An antibody Fv against a VgrG/Pvc8 family protein

The target was a contractile injection system protein of the VgrG/Pvc8 family from Aeromonas salmonicida.

Target sequence: MAQSTGLQFTVKVGALADSTFVVASFKLEEGLNRPFNLKLEVASHQPDIDFGAVLDQPCELLVWYNGELQRRVCGVVSEFAQGDSGFRRTRYSLEVKPALWRLSLRQ

Starting heavy chain (HC) and light chain (LC), each numbered sequentially: VH: QVQLVQSGAEVKKPGSSVKVSCKASGGSLRNHLISWVRQAPGQGLEWMGGIVLIFGIRNYAQKFQGRVTITADESTSTAYMELSSLRSEDTAVYYCARDLSSHLGVFGIWGQGTMVTVSS VL: DIQMTQSPSTLSASVGDRVTITCRASRDNVIYGAWYQQKPGKAPKLLIYLADTLQSGVPSRFSGSGSGTEFTLTISSLQPDDFATYYCQQNDGSYGVTFGGGTKVEIK

Computed backbone of the complex, before any changes:
């Protein structure tokens, strides 16, 4: 549960628990005639998260203000990478694209 | 390389307002938290608030709610902080800061600071 | 809101000393810990973020660590350039930001 009285970012990935990842940074690229691309840097107390639990899974970046949802960016994970490990945490990178992106790959 | 250049020093009377600008060069502000942090003489750092441009969301520290307005103009890559109803204890150096590579609330790039002196 | 307690407020040390500065937050959110160095008349400079990640261009004698509600900055062998004031910073995953009160590192 979000306890913040200000701006907060959270992320949900597939069937993983909502507490699995915390957002460290994001970059959202949008264009009128381009599908969006969302790059996320996240951290987790779980090392060695299964790539199959993340790749091609639904992903939502949620933007909260005073506990109320302000915006949602929804897509599918197109890239997932494990980074370095520190104090009981591991860094990961995700790239998230619109769900329709999958259809363009099969054509 | 991204640089933040702030407007010059100001001397203000109690009860007035000040508006400080912060212009970015060499980079975008769009995907970043742009914050204002002040420091009274001999004192520590105090976060005042910030804006996340891409979402148009402003977050103000409770102490300054109602007195501070943070805005930005993406076309000129300039952020602004306006503090109203100035008092002598508002005398401080005011810094703008941008987060590090869209890292939320981690300030990798700082402006040079703007001294604001409030005196009668 | 996160309450931050930074200690010590002043630290006297000699060149070559190992220096440790500590911050304690009111909530367990050490993963967002950051450290800044500031010299008189200058803007703060980021040293460490995400508790233990060294910012580019920062000497390797600086390191960060943390556990629970407490995180630390360590300078393994103090150099003349390191006499400055240090601030910790943390948030709880929101854009709300809290700085510690600062630690002035002085020549013994």

All structures and effects described here were computed predictions, and none was measured.

The first variant combined HC R58A with LC Y32F. HC R58 only grazed target Y65, while LC Y32 rested against target V22 and hydrogen-bonded to the backbone of V23. Checked in silico, the pair looked like an upgrade and became the running best. The alanine still grazed Y65, and the phenylalanine gave up the hydrogen bond but lay against both V22 and A24. A plain ring may have suited that nonpolar patch, though either mutation could have supplied the gain.

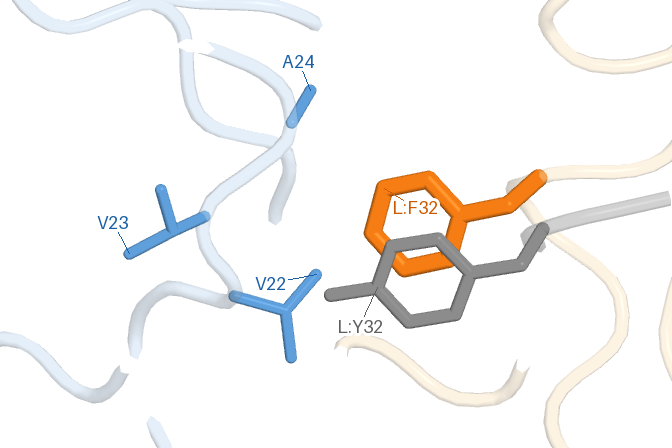
LC Y32F beside target V22, V23 and A24, with the old side chain gray, the new one orange and target residues blue. In every panel, a dashed line is a polar contact in that particular model; some don't hold up in repeat predictions, and the text doesn't count them.

Next came LC R27Y and LC S94T. R27 had no lasting contact with the target, and S94 leaned on target Q8. As far as predicted binding went, the pair was neutral and was not kept. The tyrosine also stayed clear, while the threonine retained Q8 and formed a backbone-to-backbone hydrogen bond with target L7. Elsewhere, HC S101 gained a backbone hydrogen bond to target S25 and LC D52 met target F87, but LC F32 lost target A24. These small shifts apparently added up to little.

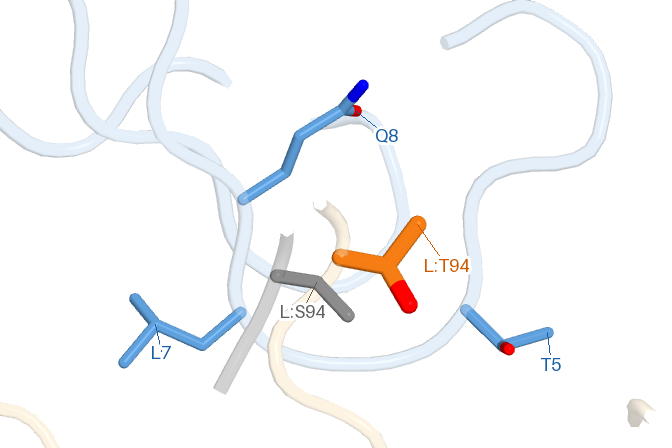
LC S94T with target T5, L7 and Q8.

LC F32I replaced the ring lying against target V22 and A24 with a branched aliphatic side chain. With it applied, binding was predicted to be maintained, and the running best stayed as it was. The isoleucine made no persistent contact, while LC S94 picked up a main-chain hydrogen bond with target L7. The ring's contacts therefore seemed dispensable, or at least easily offset.

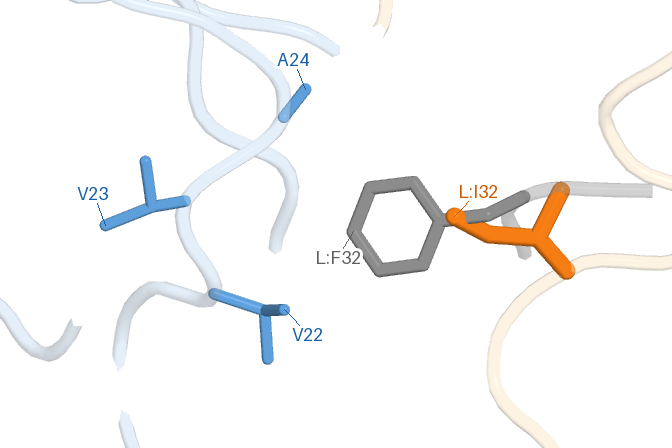
LC F32I with target V22, V23 and A24.

LC G93R and LC S94G changed neighbors in the third LC loop, where G93 skimmed target Q8 and F9 and S94 sat against Q8. Assessed computationally, the variant performed like the running best and was set aside. The arginine reached target V22, the new glycine only brushed target L7, and LC Y95 took over the contact with Q8. This stretch seemed able to redistribute its contacts at little cost.

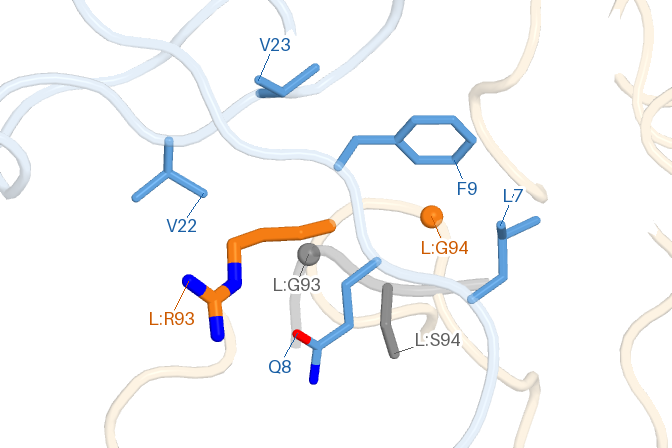
LC G93R and S94G with target L7, Q8, F9, V22 and V23.

HC N31F, LC I31V and LC F32Y went in together. HC N31 lay against target K27 and hydrogen-bonded to the backbone of L28. LC I31 touched target A43 and R89, and LC F32 covered V22 and A24. With these mutations, the complex was predicted to form far less readily, and they were dropped. The variant could not be placed reliably on the target. Tyrosine had been accommodated in the starting design and valine was a modest trim, so suspicion fell on exchanging a small hydrogen-bonding amide for a bulky ring.

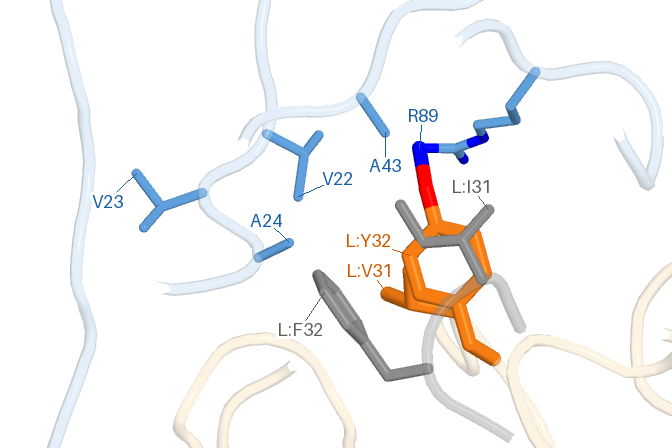
LC F32Y and I31V with target V22, V23, A24, A43 and R89.

HC F55R and HC I57T altered the second HC loop. F55 nestled among target F9, F26, L28, V63 and R71, and I57 contacted target L7, Y65 and Q70. In silico, the pair looked like a large downgrade and was discarded. No dependable binding mode emerged. Arginine would have put a positive charge into a largely hydrophobic site beside target R71, and threonine would have offered less nonpolar surface. Either could have contributed.

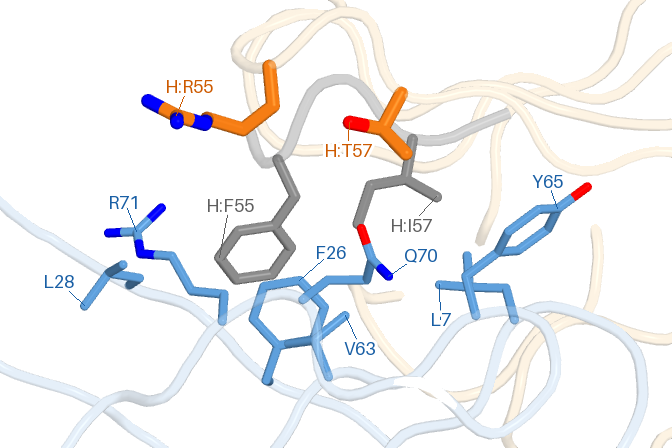
HC F55R and I57T laid onto the earlier design's pose, with target L7, F26, L28, V63, Y65, Q70 and R71.

Another variant paired HC N31I with LC G93A. The asparagine touched target K27 and bonded to the L28 backbone, whereas the glycine had only glancing contact with target Q8 and F9. For modelled binding, the pair was detrimental and was not retained. The isoleucine merely brushed L28, and the alanine remained marginal near target L7, Q8 and F9. Since LC position 93 had accepted arginine in a neutral variant, the lost HC hydrogen bond was the likelier cause.

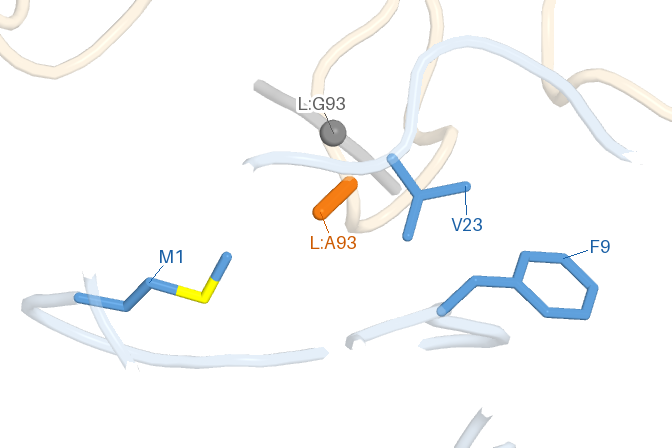
LC G93A with target M1, F9 and V23.

HC I54W, HC N59V and HC S102Q followed. I54 sat against target F26 and L28, N59 contacted target G6, L7 and Y65 with a hydrogen bond to the L7 backbone, and S102 skimmed target A24, S25 and F26. With all three applied, predicted binding was greatly reduced, so the running best stood. The variant found no convincing position on the target. Tryptophan may have crowded its site, and valine could not supply the amide's hydrogen bond, but their effects could not be separated from that of the glutamine.

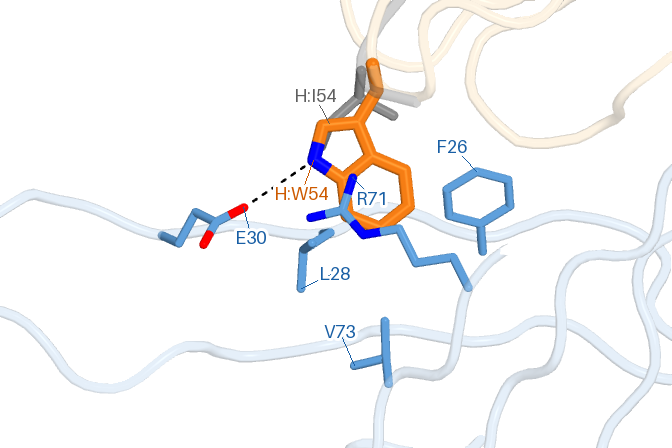
HC I54W with target F26, L28, E30, R71 and V73.

HC V52L and HC L104P were tried with LC D92G. HC V52 touched target L7, HC L104 lay on target S25 and F26 and paired its backbone with that of A24, and LC D92 made no regular contact. The variant was predicted to underperform the running best and was left behind. Its placement was too uncertain to read contacts from. Proline was a plausible culprit, because it lacks a backbone NH and restricts the main chain, which suits pairing with a target strand poorly.

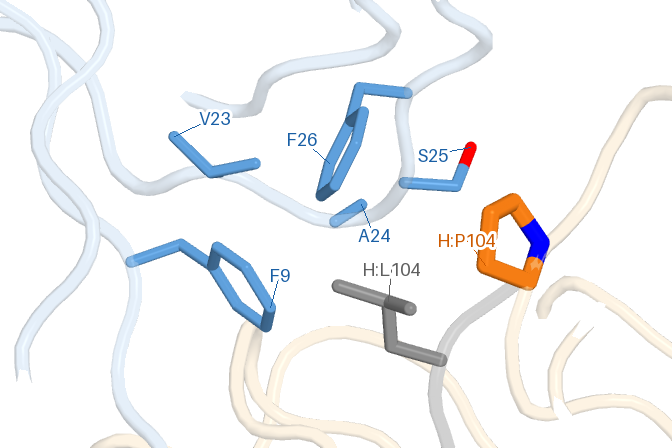
HC L104P with target F9, V23, A24, S25 and F26.

LC T53K changed a threonine that hydrogen-bonded to target R91. With the lysine, the complex was expected to form about as readily as before, and the threonine was kept. The lysine made a salt bridge with target D84 but also brought its positive charge close to R91. That attraction may have been cancelled by the repulsion and the missing hydrogen bond.

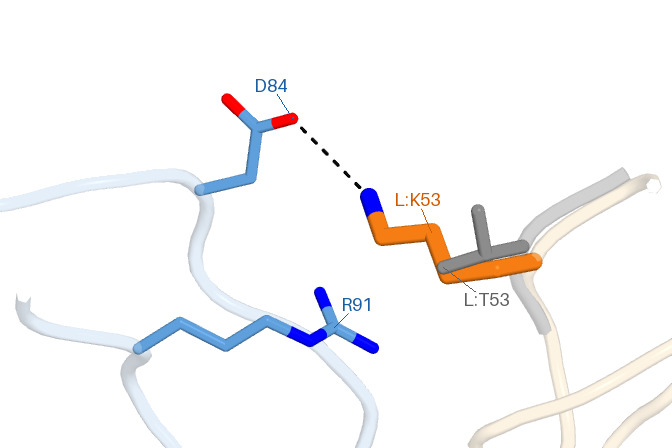
LC T53K with target D84 and R91.

HC N31S was combined with LC R27S, shortening the residue that met target K27 and the L28 backbone along with one that stood clear of the target. The computed result was a downgrade, and neither mutation was carried forward. The HC serine only grazed L28, and the LC serine made no stable contact. That pointed to HC position 31, where being polar was apparently not enough: serine was probably too short to reproduce the asparagine's hydrogen bond.

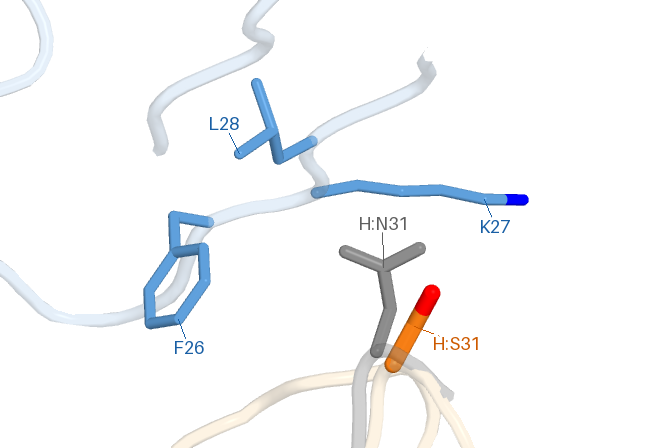
HC N31S with target F26, K27 and L28.

HC I54Y, HC F55Q and HC N59S came as a set. I54 and F55 shared target F26 and L28, with F55 extending to F9, V63 and R71. N59 lay along target G6, L7 and Y65 and bonded to the L7 backbone. For predicted binding, the set was strongly detrimental and was abandoned. No trustworthy arrangement of the complex resulted. A polar glutamine in the hydrophobic site was a reasonable explanation, although the larger residue at 54 and the shorter one at 59 may have shared the blame.

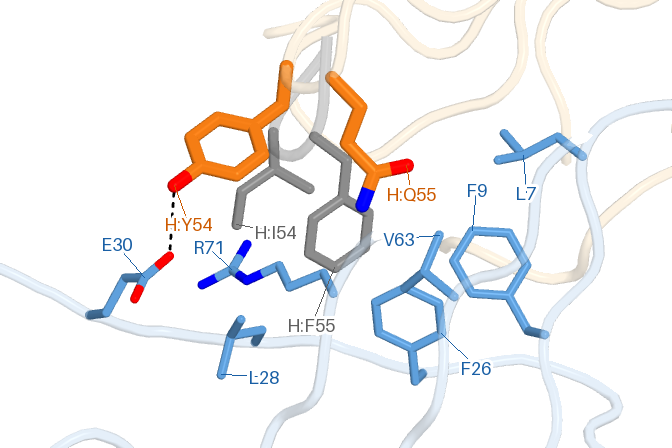
HC F55Q and I54Y with target L7, F9, F26, L28, E30, V63 and R71.

LC F32L swapped the ring over target V22 and A24 for leucine. Binding was maintained in the prediction, and the phenylalanine stayed. The leucine did not hold on to the target, and LC S94 lost its contact with target Q8. Together with the isoleucine result, this suggested that the interface depended little on an aromatic side chain here.

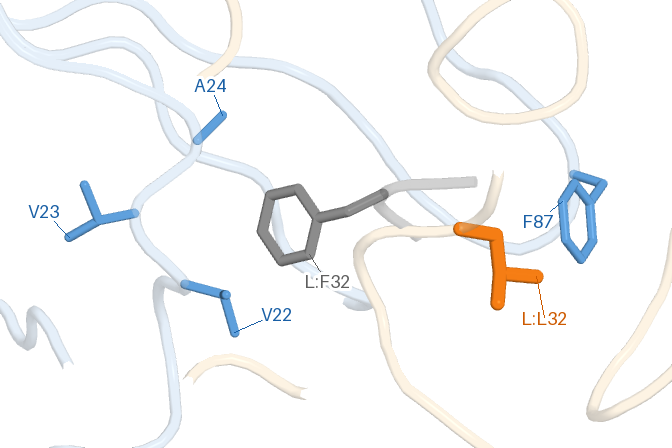
LC F32L with target V22, V23, A24 and F87.

HC F55D was paired with LC D52H. The phenylalanine occupied the site lined by target F9, F26, L28, V63 and R71, and the aspartate formed salt bridges with target R89 and R91. Assessed in silico, the variant fell far below the running best and was rejected. Its position on the target was unresolved. Burying a carboxylate among nonpolar residues would likely be costly even near R71, and histidine would not supply the negative charge that matched R89 and R91. Neither effect was isolated.

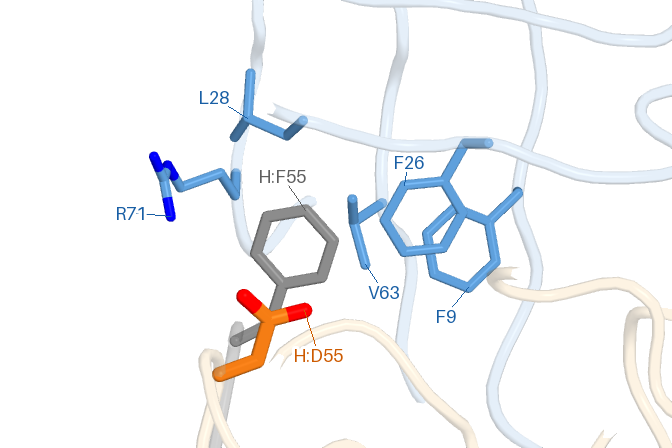
HC F55D laid onto the earlier design's pose, with target F9, F26, L28, V63 and R71.

HC H103Q replaced a histidine in light contact with target A24 and S25. With this mutation, the complex was predicted to form more readily, and the variant became the running best. The glutamine touched the same residues just as lightly, while HC S101 gained a backbone hydrogen bond to S25. The loop may have settled better against the strand, but that bond had also appeared in a neutral variant, so the contacts did not fully explain the gain.

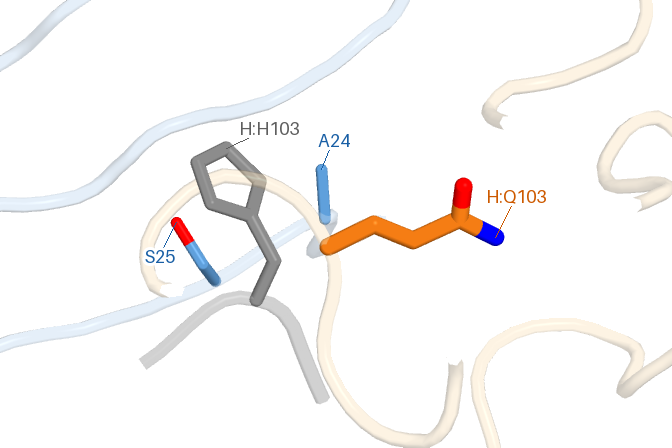
HC H103Q with target A24 and S25.

On that background came HC N31T, LC F32V and LC T53V. HC N31 still met target K27 and the L28 backbone, LC F32 rested on target V22 and A24, and LC T53 now only skimmed target R89 and R91. Checked computationally, the trio looked like a downgrade and was not adopted. The new threonine lay against target F26 and K27 without the L28 hydrogen bond, and neither valine kept a contact. HC S102 gained backbone hydrogen bonds to target S25 and R91, and HC Q103 settled against A24. However, HC F55 lost L28, and LC D52 lost its salt bridge to R89. The outcome again fitted a preference for asparagine at HC position 31, though the other losses may have mattered too.

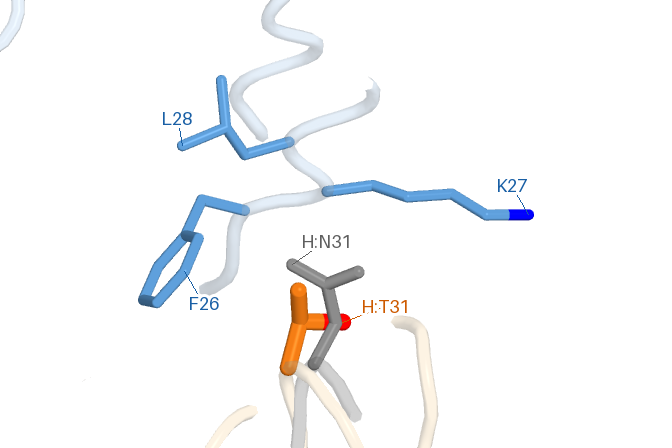
HC N31T with target F26, K27 and L28.

HC V52L, HC L104F and LC I31L altered three hydrophobic residues. HC V52 touched target L7, HC L104 lay on target S25 and F26 while pairing with the A24 backbone, and LC I31 touched target V22. As far as predicted binding went, the combination was beneficial and became the running best. HC L52 and HC F104 kept the old contacts, including the backbone pairing, and both reached target F9. LC L31 shifted to target H45 and R89. HC A58 gained a backbone hydrogen bond to target Y65, while HC I54 lost F26 and HC F55 lost F9. Fuller packing around F9 may have helped, but no mutation could be credited alone. The presence of V52L here also strengthened the case against proline in the earlier variant.

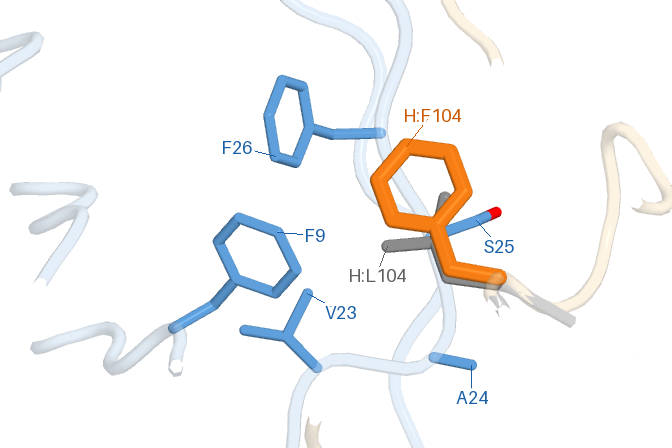
HC L104F with target F9, V23, A24, S25 and F26.

That variant was the best overall, carrying HC V52L, R58A, H103Q and L104F with LC I31L and Y32F. It was predicted to bind far better than the starting design, although confidence in its modelled interface was only moderate.

Final sequences: VH: QVQLVQSGAEVKKPGSSVKVSCKASGGSLRNHLISWVRQAPGQGLEWMGGILLIFGIANYAQKFQGRVTITADESTSTAYMELSSLRSEDTAVYYCARDLSSQFGVFGIWGQGTMVTVSS VL: DIQMTQSPSTLSASVGDRVTITCRASRDNVLFGAWYQQKPGKAPKLLIYLADTLQSGVPSRFSGSGSGTEFTLTISSLQPDDFATYYCQQNDGSYGVTFGGGTKVEIK

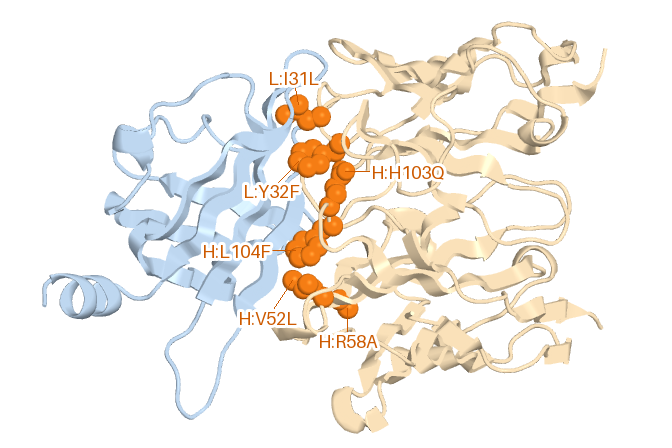
The whole final complex, with the target pale blue, the binder pale orange and side chains that differ from the start as orange spheres.

For this target, the predictions favored hydrophobic coverage of L7, F9, F26, L28 and V63, supplied by HC L52, I54, F55, I57 and F104. Every variant with a polar or charged residue at HC 55, or an aromatic one at HC 54, fared far worse, though each carried other mutations.

They also favored hydrogen bonds to the target's exposed backbone. HC N31 bonded to target L28, and all variants replacing it lost ground. HC 104 paired with target A24, making proline a residue to avoid there, and LC Y95 paired with target L7. Glutamine was preferred to histidine at HC 103, and keeping HC N59 looked prudent.

Near target R89 and R91, the models supported retaining the acidic LC D52, while lysine at LC 53 brought no net benefit. LC 32, 93 and 94 were more forgiving. What the predictions favored most consistently was a well-filled nonpolar patch with the surrounding backbone hydrogen bonds left intact.